A binder for this site on the HTH-type transcriptional regulator KmtR faced a problem of mixed chemistry. The largely helical surface presented a phenylalanine and a methionine among acidic and basic side chains, so that nonpolar groups, which favor burial, lay beside charges that are costly to remove from water. The binder was a nanobody of 115 residues. All structures and binding outcomes described here were computed rather than measured.

Target sequence: MDPMTEAAAPAVAPAASLSHPVEPDQERLDTATETFRMLADPTRLHILWILTRGEADVTALIEQTGGSRTAVSQHLAKLRFTGLVDTRKEGRRVIYRIHDGHLSRLILEGINHADHVVTGEPPHA

Starting nanobody: QLQLVESGGGLVQAGGSMRLSCAASRNVSKPSMGWHRQAPGKQRELVAKIRSDKTGQADSVKGRFTISRDNTKNTVYLQMNSLKVEDTAVYYCAALELEDPKLYWGQGTQVTVSS

In silico complex, binder last:
């Protein structure tokens, strides 16, 4: 293979690009912005945070958020339509979940950031 | 502000095909467009969606239903093939404008699949 001269070079360009962040294109910027817009509601963010802890049906989400069934159901319809949550059926119940680990980490980091702001703690890396 | 009007529903035998149309009152190239359905006694569920030229389908209809869009006619379509009795429902066209997330619904069109 690359003989004695270069054991140091990355094996392939895709691996080297994974070592350095690549500037996002417009499609990725638009997609990320849409995701942030969907997070930009306290009730919807609360629903999403609950779902990072485990799957839930609408009744559990109403109880934990204190929202009305109508409001919670509308937020869930928006979240499902955008693909931020998915569903499965369990008998007559619809169970909501987040299966994208990146989304879960994003939500948790947003809440962690808010906690640092509220407590006044210095930012951490 | 965005009006959606469905058409094309009706009675069809199992194994048959049907095409639903959703006429929008203005351009639909930017919002996410989709079809939902609601059977009696069940919750409304997302069936298919399209944004730009990317589509998605619910597992229950994967391979059988195809969503498409004609932006020159401000119209979204749902082609339904290999229909089953459990596909019987009211089908709603929906649009999600993401800038201040607003979900718009049509009035619905009945699809009845007979065995």
């Amino acid at each position: 293979m690359d003989p004695m001269t270069e054991a140091a070079a990355p094996a392939v360009a895709p691996a080297a690009s994974l070592s350095h962040p690549v500037e996002p294109d417009q499609e990725r910027l638009d997609t990320a912005t849409e995701t942030f817009r969907m997070l930009a509601d306290p009730t919807r963010l609360h629903i999403l945070w609950i779902l990072t802890r485990g799957e839930a049906d609408v009744t559990a989400l109403i109880e934990q958020t204190g929202g009305s069934r109508t409001a919670v159901s509308q937020h869930l319809a928006k979240l499902r339509f955008t693909g931020l949550v998915d569903t499965r059926k369990e008998g007559r119940r619809v169970i909501y979940r987040i299966h994208d680990g990146h989304l879960s980490r994003l939500i948790l980091e947003g809440i962690n950031h808010a906690d640092h702001v509220v407590t006044g703690e210095p930012p951490h890396a | 502000q965005l009006q959606l009007v469905e058409s094309g529903g009706g009675l069809v035998q199992a194994g048959g095909s049907m095409r639903l149309s959703c006429a929008a009152s203005r351009n639909v190239s930017k919002p996410s467009m989709g079809w939902h359905r609601q059977a009696p006694g069940k919750q409304r569920e997302l069936v298919a969606k399209i944004r730009s030229d990317k589509t998605g389908q619910a597992d229950s209809v994967k391979g059988r239903f195809t969503i498409s869009r004609d932006n020159t006619k401000n119209t979204v379509y749902l082609q339904m093939n290999s229909l089953k009795v459990e596909d019987t429902a009211v089908y709603y066209c929906a649009a999600l404008e993401l800038e201040d997330p607003k979900l718009y619904w049509g009035q619905g069109t009945q699809v009845t699949v007979s065995s």

Numbering ran sequentially along each chain and followed no antibody scheme. In the starting model, binder residues His36, Leu46, Lys49, Ala94, Leu96 and Leu103 surrounded target Phe81, while Leu98 and Pro101 of the third binding loop, CDR3, met target Met38. Binder Glu45, Arg51 and Lys54 formed salt bridges with target Lys89, Glu34 and Glu27, respectively. Each mutant was made from, and compared with, the best binder so far, termed the reference.

## Mutant 1

In this binder, p.Arg51Asp + p.Ala95Val + p.Leu103Glu greatly reduced predicted binding. In the reference, Arg51 had paired with target Glu34, Ala95 had grazed target Phe81, and Leu103 had rested against target Ala77, Lys78 and Phe81. The mutant could not be placed reliably. Repulsion from Glu34 and a carboxylate beside the aromatic ring were both plausible penalties.

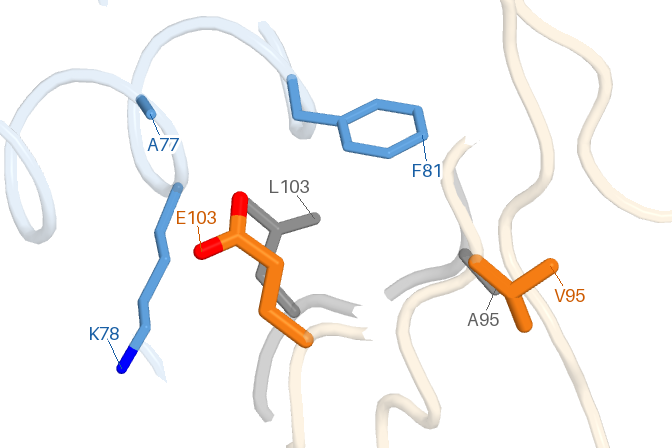
Changes p.Leu103Glu + p.Ala95Val overlaid on the reference pose, with old side chains gray, new ones orange, and target Ala77, Lys78 and Phe81 blue. These views use one predicted model apiece and draw its polar contacts as dashes; some don't hold up in repeat predictions, and the text doesn't count them.

## Mutant 2

The pair evaluated was p.Gly56Ala + p.Leu103Met, and the resulting binder was predicted to be about as tight as the reference. Binder position 56 made no lasting contact in either form. Met103 still reached target Phe81 but lost the leucine's contacts with target Ala77 and Lys78, apparently at little cost. The starting design remained the reference.

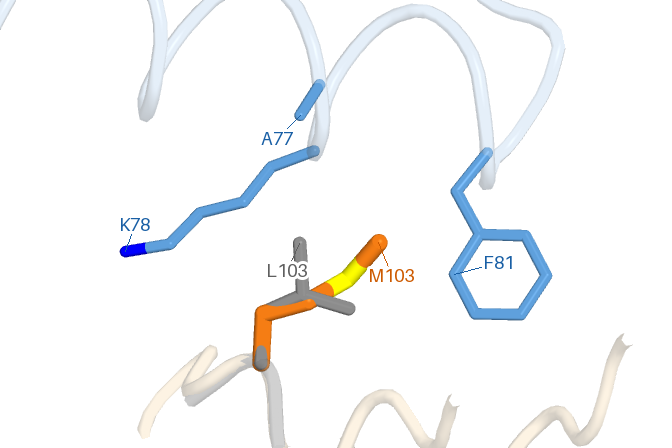
Change p.Leu103Met beside target Ala77, Lys78 and Phe81.

## Mutant 3

The main finding for p.Gly34Leu + p.Arg51Asn + p.Lys54His was that it greatly weakened the modelled interaction. The two CDR2 changes removed the positive charges that had paired with target Glu34 and Glu27, while leucine added bulk where binder Gly34 had skirted target Phe81. Lost attraction or crowding could have been responsible, but no dependable complex emerged to distinguish them.

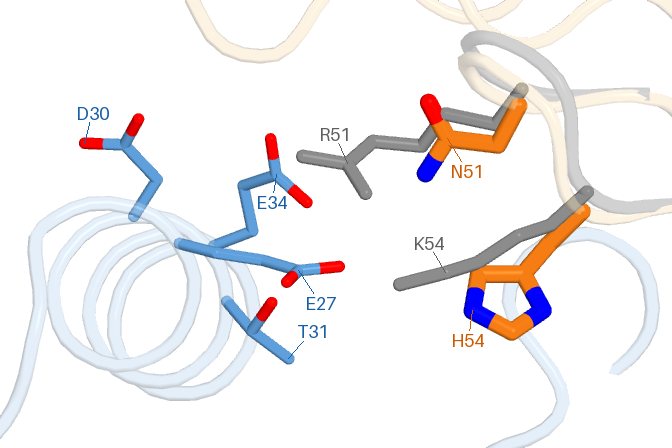
Changes p.Arg51Asn + p.Lys54His overlaid on the reference pose, with target Glu27, Asp30, Thr31 and Glu34.

## Mutant 4

When it came to p.Ser32Leu + p.Gly56Ala + p.Leu98Phe, predicted binding got far better. In CDR1, Ser32 had scarcely reached target Phe81, whereas Leu32 lay against both Phe81 and Thr82. In CDR3, Phe98 kept the contacts with target Glu34 and Met38 and added Thr82. The larger nonpolar side chains probably covered this patch more completely, although no change was tested alone.

The pose also shifted. Binder Ala56 brushed target Met4 through Ala7, binder Leu46 met target Met4, and binder Glu45 met target Met1 while approaching the like charge of Asp2. All three changes were carried forward in the new reference.

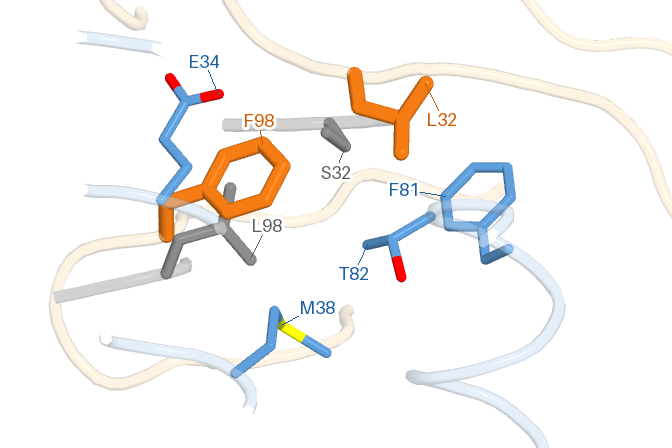
Changes p.Leu98Phe + p.Ser32Leu with target Glu34, Met38, Phe81 and Thr82.

## Mutant 5

In this background, p.Met33Asp + p.Ala94Arg + p.Leu96Phe sharply reduced predicted binding. Binder Met33 had been at the margin of target Phe81, Ala94 directly against it, and Leu96 against target Lys78, Phe81 and Thr82. Two new charges and added bulk may have spoiled the pocket around the ring, though no trustworthy pose was available to confirm this.

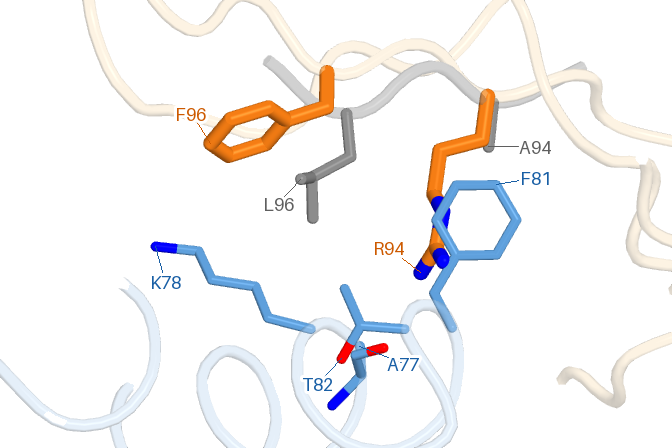
Changes p.Leu96Phe + p.Ala94Arg overlaid on the reference pose, with target Ala77, Lys78, Phe81 and Thr82.

## Mutant 6

Evaluation of p.Leu32Val + p.Phe98Lys + p.Pro101Met gave a binder predicted to be much looser than the reference. The shorter Val32 kept target Phe81 but lost Thr82. Lys98 left target Glu34, Met38 and Thr82 for a salt bridge with Asp30 and a backbone hydrogen bond with Arg37. Met101 retained target Met38 and the backbone bond to Lys78, exchanging Arg44 for Arg37. Elsewhere, binder Lys54 and Asp59 parted from target Glu27 and Pro3. The new polar contacts apparently did not repay the lost ones.

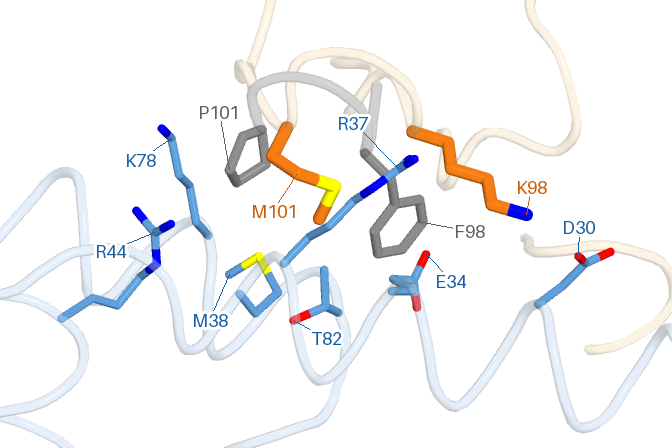
Changes p.Pro101Met + p.Phe98Lys with target Asp30, Glu34, Arg37, Met38, Arg44, Lys78 and Thr82.

## Mutant 7

The point to note about p.Ser29Ala + p.Lys54Arg was that it left the predicted interaction essentially alone. Neither residue at binder position 29 engaged the target steadily, and Arg54 preserved the salt bridge with target Glu27, as expected when one cation replaces another. Binder Glu45 no longer lay near target Asp2, with no evident benefit. The reference was retained.

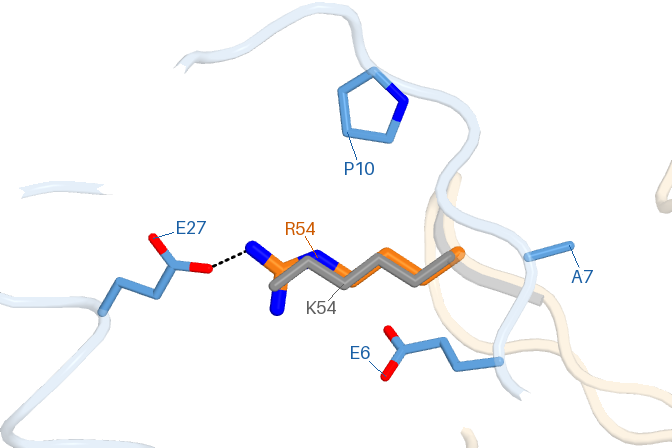
Change p.Lys54Arg with target Glu6, Ala7, Pro10 and Glu27.

## Mutant 8

With p.Lys54Ser + p.Phe98Lys, computed binding got far worse. Ser54 gave up the salt bridge with target Glu27, and Lys98 again turned to target Asp30, leaving Glu34, Met38 and Thr82. Binder Glu99 gained a salt bridge with target Arg37, while binder Asp59 and Ser60 lost their contacts with target Pro3 and Asp2. Surface ion pairs compete with water, which may explain why the new ones did not compensate.

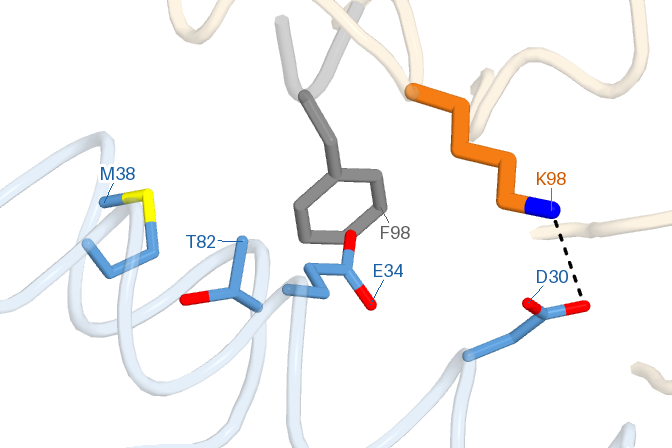
Change p.Phe98Lys with target Asp30, Glu34, Met38 and Thr82.

## Mutant 9

In this binder, p.Pro101Val + p.Leu103Met boosted predicted binding. Val101 kept the proline's contacts with target Met38 and Arg44 and its backbone hydrogen bond to Lys78, and it also reached Arg37. Met103 here matched the leucine's contacts with target Ala77, Lys78 and Phe81, and binder Glu45 was no longer close to target Asp2. Since Met103 had brought no gain in mutant 2, broader packing by valine seemed the likelier cause, but the backgrounds differed. Both changes entered the new reference.

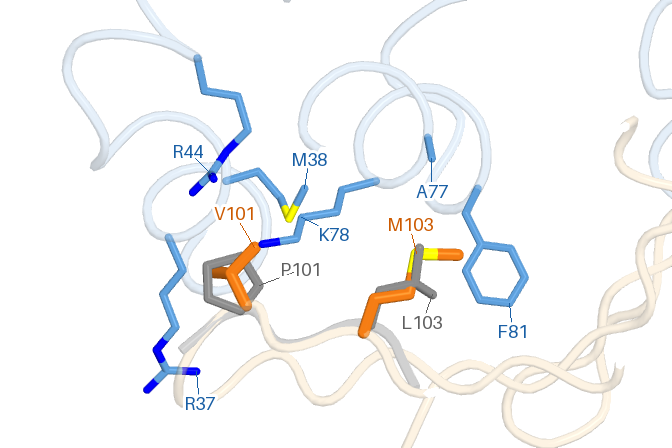
Changes p.Pro101Val + p.Leu103Met with target Arg37, Met38, Arg44, Ala77, Lys78 and Phe81.

## Mutant 10

The pair under evaluation was p.Leu32Ile + p.Leu96Ile, and the result was modelled as a far looser binder than the reference. Both isoleucines still met target Phe81 and Thr82, and Ile96 also kept target Lys78, so the contacts did not explain the loss. Isoleucine branches closer to the backbone than leucine and may simply have fitted less well.

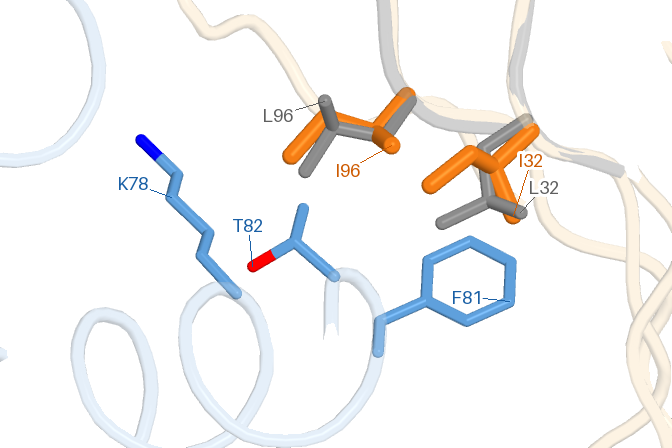
Changes p.Leu96Ile + p.Leu32Ile with target Lys78, Phe81 and Thr82.

## Mutant 11

The main finding for p.Leu32Met + p.Phe98His was a much weaker predicted interaction. Met32 preserved the contacts with target Phe81 and Thr82, but His98 retained only target Glu34, and the pose moved. The smaller, more polar ring no longer covered target Met38 and Thr82, which offered one explanation, although a cost from the flexible methionine could not be excluded.

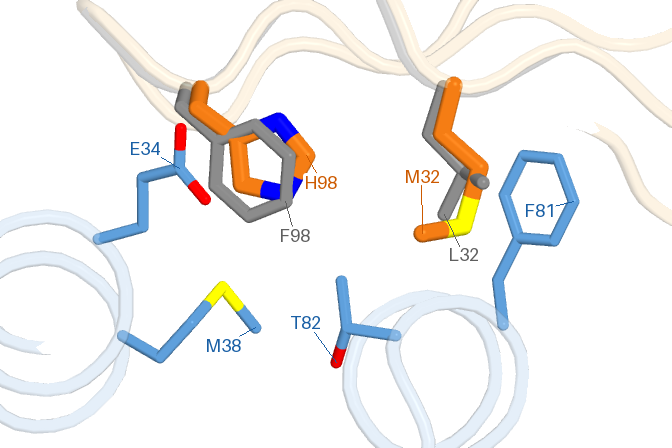
Changes p.Phe98His + p.Leu32Met with target Glu34, Met38, Phe81 and Thr82.

## Mutant 12

As for p.Arg51Tyr + p.Ala56Gly + p.Phe98Ile, predicted binding got worse. Tyr51 replaced the salt bridge to target Glu34 with a hydrogen bond and packing, Gly56 lost a faint contact with target Met4, and Ile98 kept target Glu34 without Met38 or Thr82. Binder Leu96 also withdrew from target Lys78 and Thr82. Binder Lys30 gained a salt bridge with target Asp30, but binder Lys49 approached the like charge of target Arg80. Thinner nonpolar coverage probably contributed to the decline.

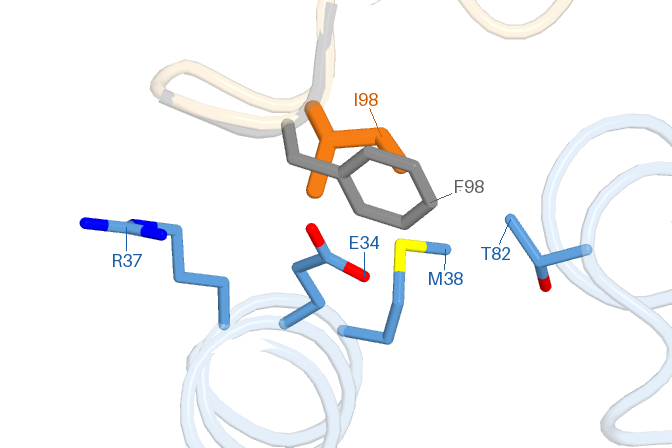
Change p.Phe98Ile with target Glu34, Arg37, Met38 and Thr82.

## Mutant 13

In this background, p.Gly34Met + p.Leu96Gln + p.Glu99Lys severely reduced computed binding. No reliable arrangement was found, leaving only the old contacts as a guide. Methionine added bulk near target Phe81, glutamine put an amide where Leu96 had met target Lys78, Phe81 and Thr82, and lysine reversed a charge near target Arg37. Any of these could have been damaging.

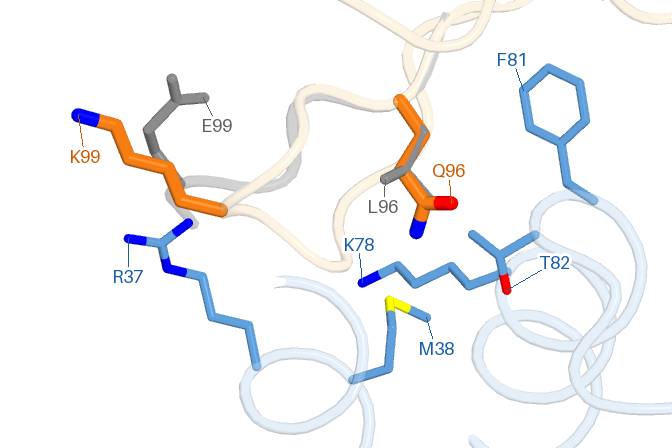
Changes p.Leu96Gln + p.Glu99Lys overlaid on the reference pose, with target Arg37, Met38, Lys78, Phe81 and Thr82.

## Mutant 14

Evaluation of p.Gln57Tyr + p.Ala58Asn gave a binder expected to be about as tight as the reference. Gln57 had only brushed target Met4, Ala58 had lacked a steady partner, and neither replacement found one. This part of CDR2 appeared to lie outside the working interface, and the changes were not kept.

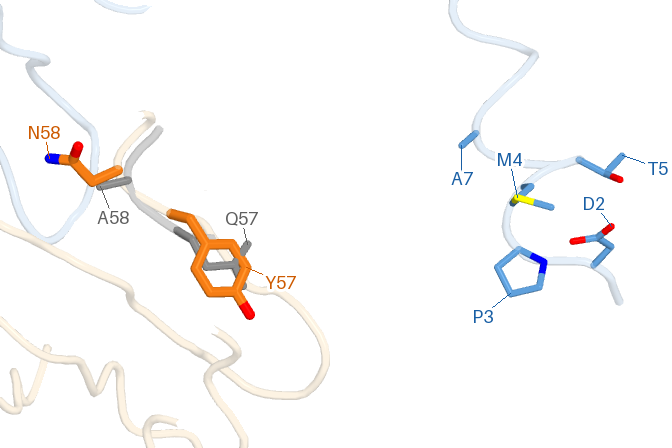
Changes p.Gln57Tyr + p.Ala58Asn with target Asp2, Pro3, Met4, Thr5 and Ala7.

## Mutant 15

The point to note about p.Met33Leu + p.Phe98Gln was that it weakened the modelled interaction. Leu33, like the methionine, stayed at the fringe of target Phe81. Gln98 kept target Glu34 and made a backbone hydrogen bond with Arg37, but relinquished Met38 and Thr82, while binder Val101 lost target Arg44. A salt bridge from binder Lys30 to target Asp30 and a backbone bond from binder Glu99 to target Arg37 seemed insufficient to replace the aromatic packing.

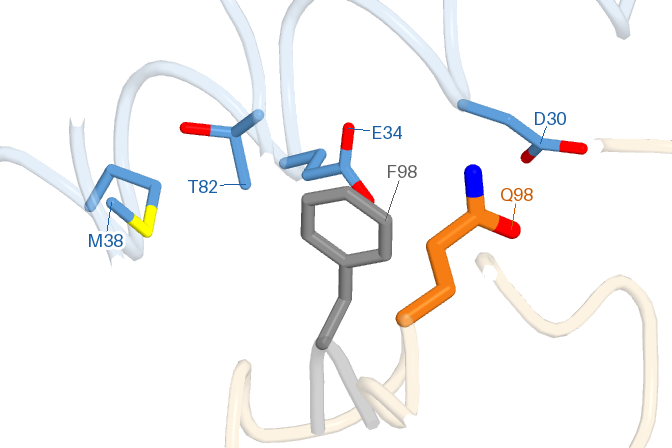
Change p.Phe98Gln with target Asp30, Glu34, Met38 and Thr82.

## Mutant 16

When it came to p.Gln57Tyr + p.Glu99Asp, predicted binding stayed about where it was. Tyr57 again lost the glancing contact with target Met4. Asp99 formed a salt bridge with target Arg37, which Glu99 had hardly reached, but the attraction may have been offset by the cost of shedding water. Neither change was adopted.

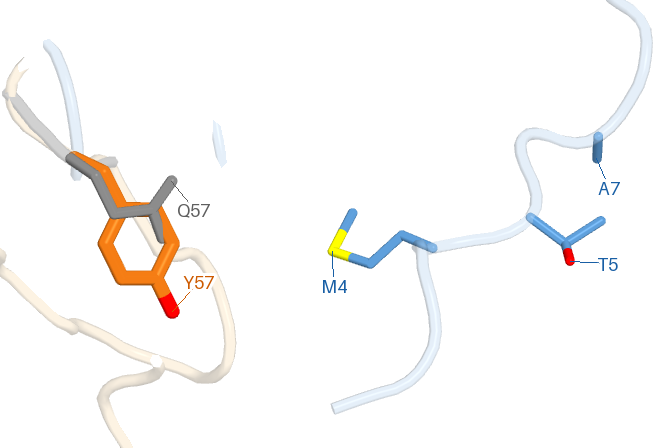
Change p.Gln57Tyr with target Met4, Thr5 and Ala7.

## The resulting design

The best design overall was mutant 9, which carried p.Ser32Leu + p.Gly56Ala + p.Leu98Phe + p.Pro101Val + p.Leu103Met and was predicted to bind far better than the starting nanobody.

Final sequence: QLQLVESGGGLVQAGGSMRLSCAASRNVSKPLMGWHRQAPGKQRELVAKIRSDKTAQADSVKGRFTISRDNTKNTVYLQMNSLKVEDTAVYYCAALEFEDVKMYWGQGTQVTVSS

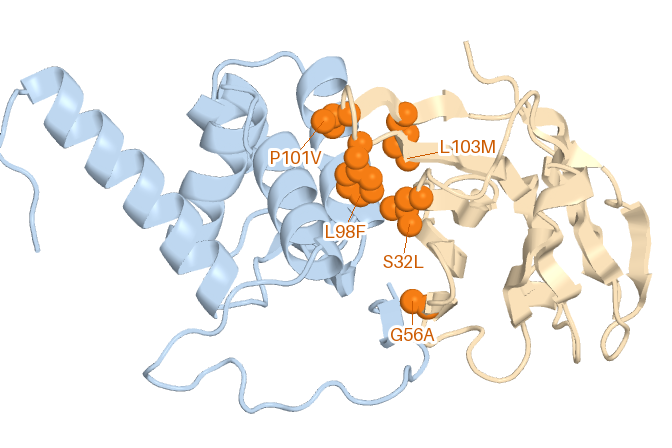
The whole final complex, with the target pale blue, the binder pale orange, and side chains that differ from the start as orange spheres.

The predictions favored a close-fitting, largely nonpolar enclosure for target Phe81. It comprised leucines at binder positions 32 and 96, a small alanine at 94 and methionine or leucine at 103, supported by His36, Leu46 and a hydrogen bond from Lys49 to the target backbone. Beside it, they favored phenylalanine at binder position 98, spanning target Glu34, Met38 and Thr82, and a compact nonpolar residue such as valine at 101, with its backbone bonded to target Lys78. Binder Arg51 supplied a positive partner for target Glu34, whereas binder positions 29, 57 and 58 tolerated the changes tried.

Because changes were always made in groups, these preferences for single positions remained inferences. Within that limit, the predictions argued against new charge or excess bulk around target Phe81, against β-branched residues at binder positions 32 and 96, and against trading the phenyl ring at 98 for polar contacts at the rim of the site.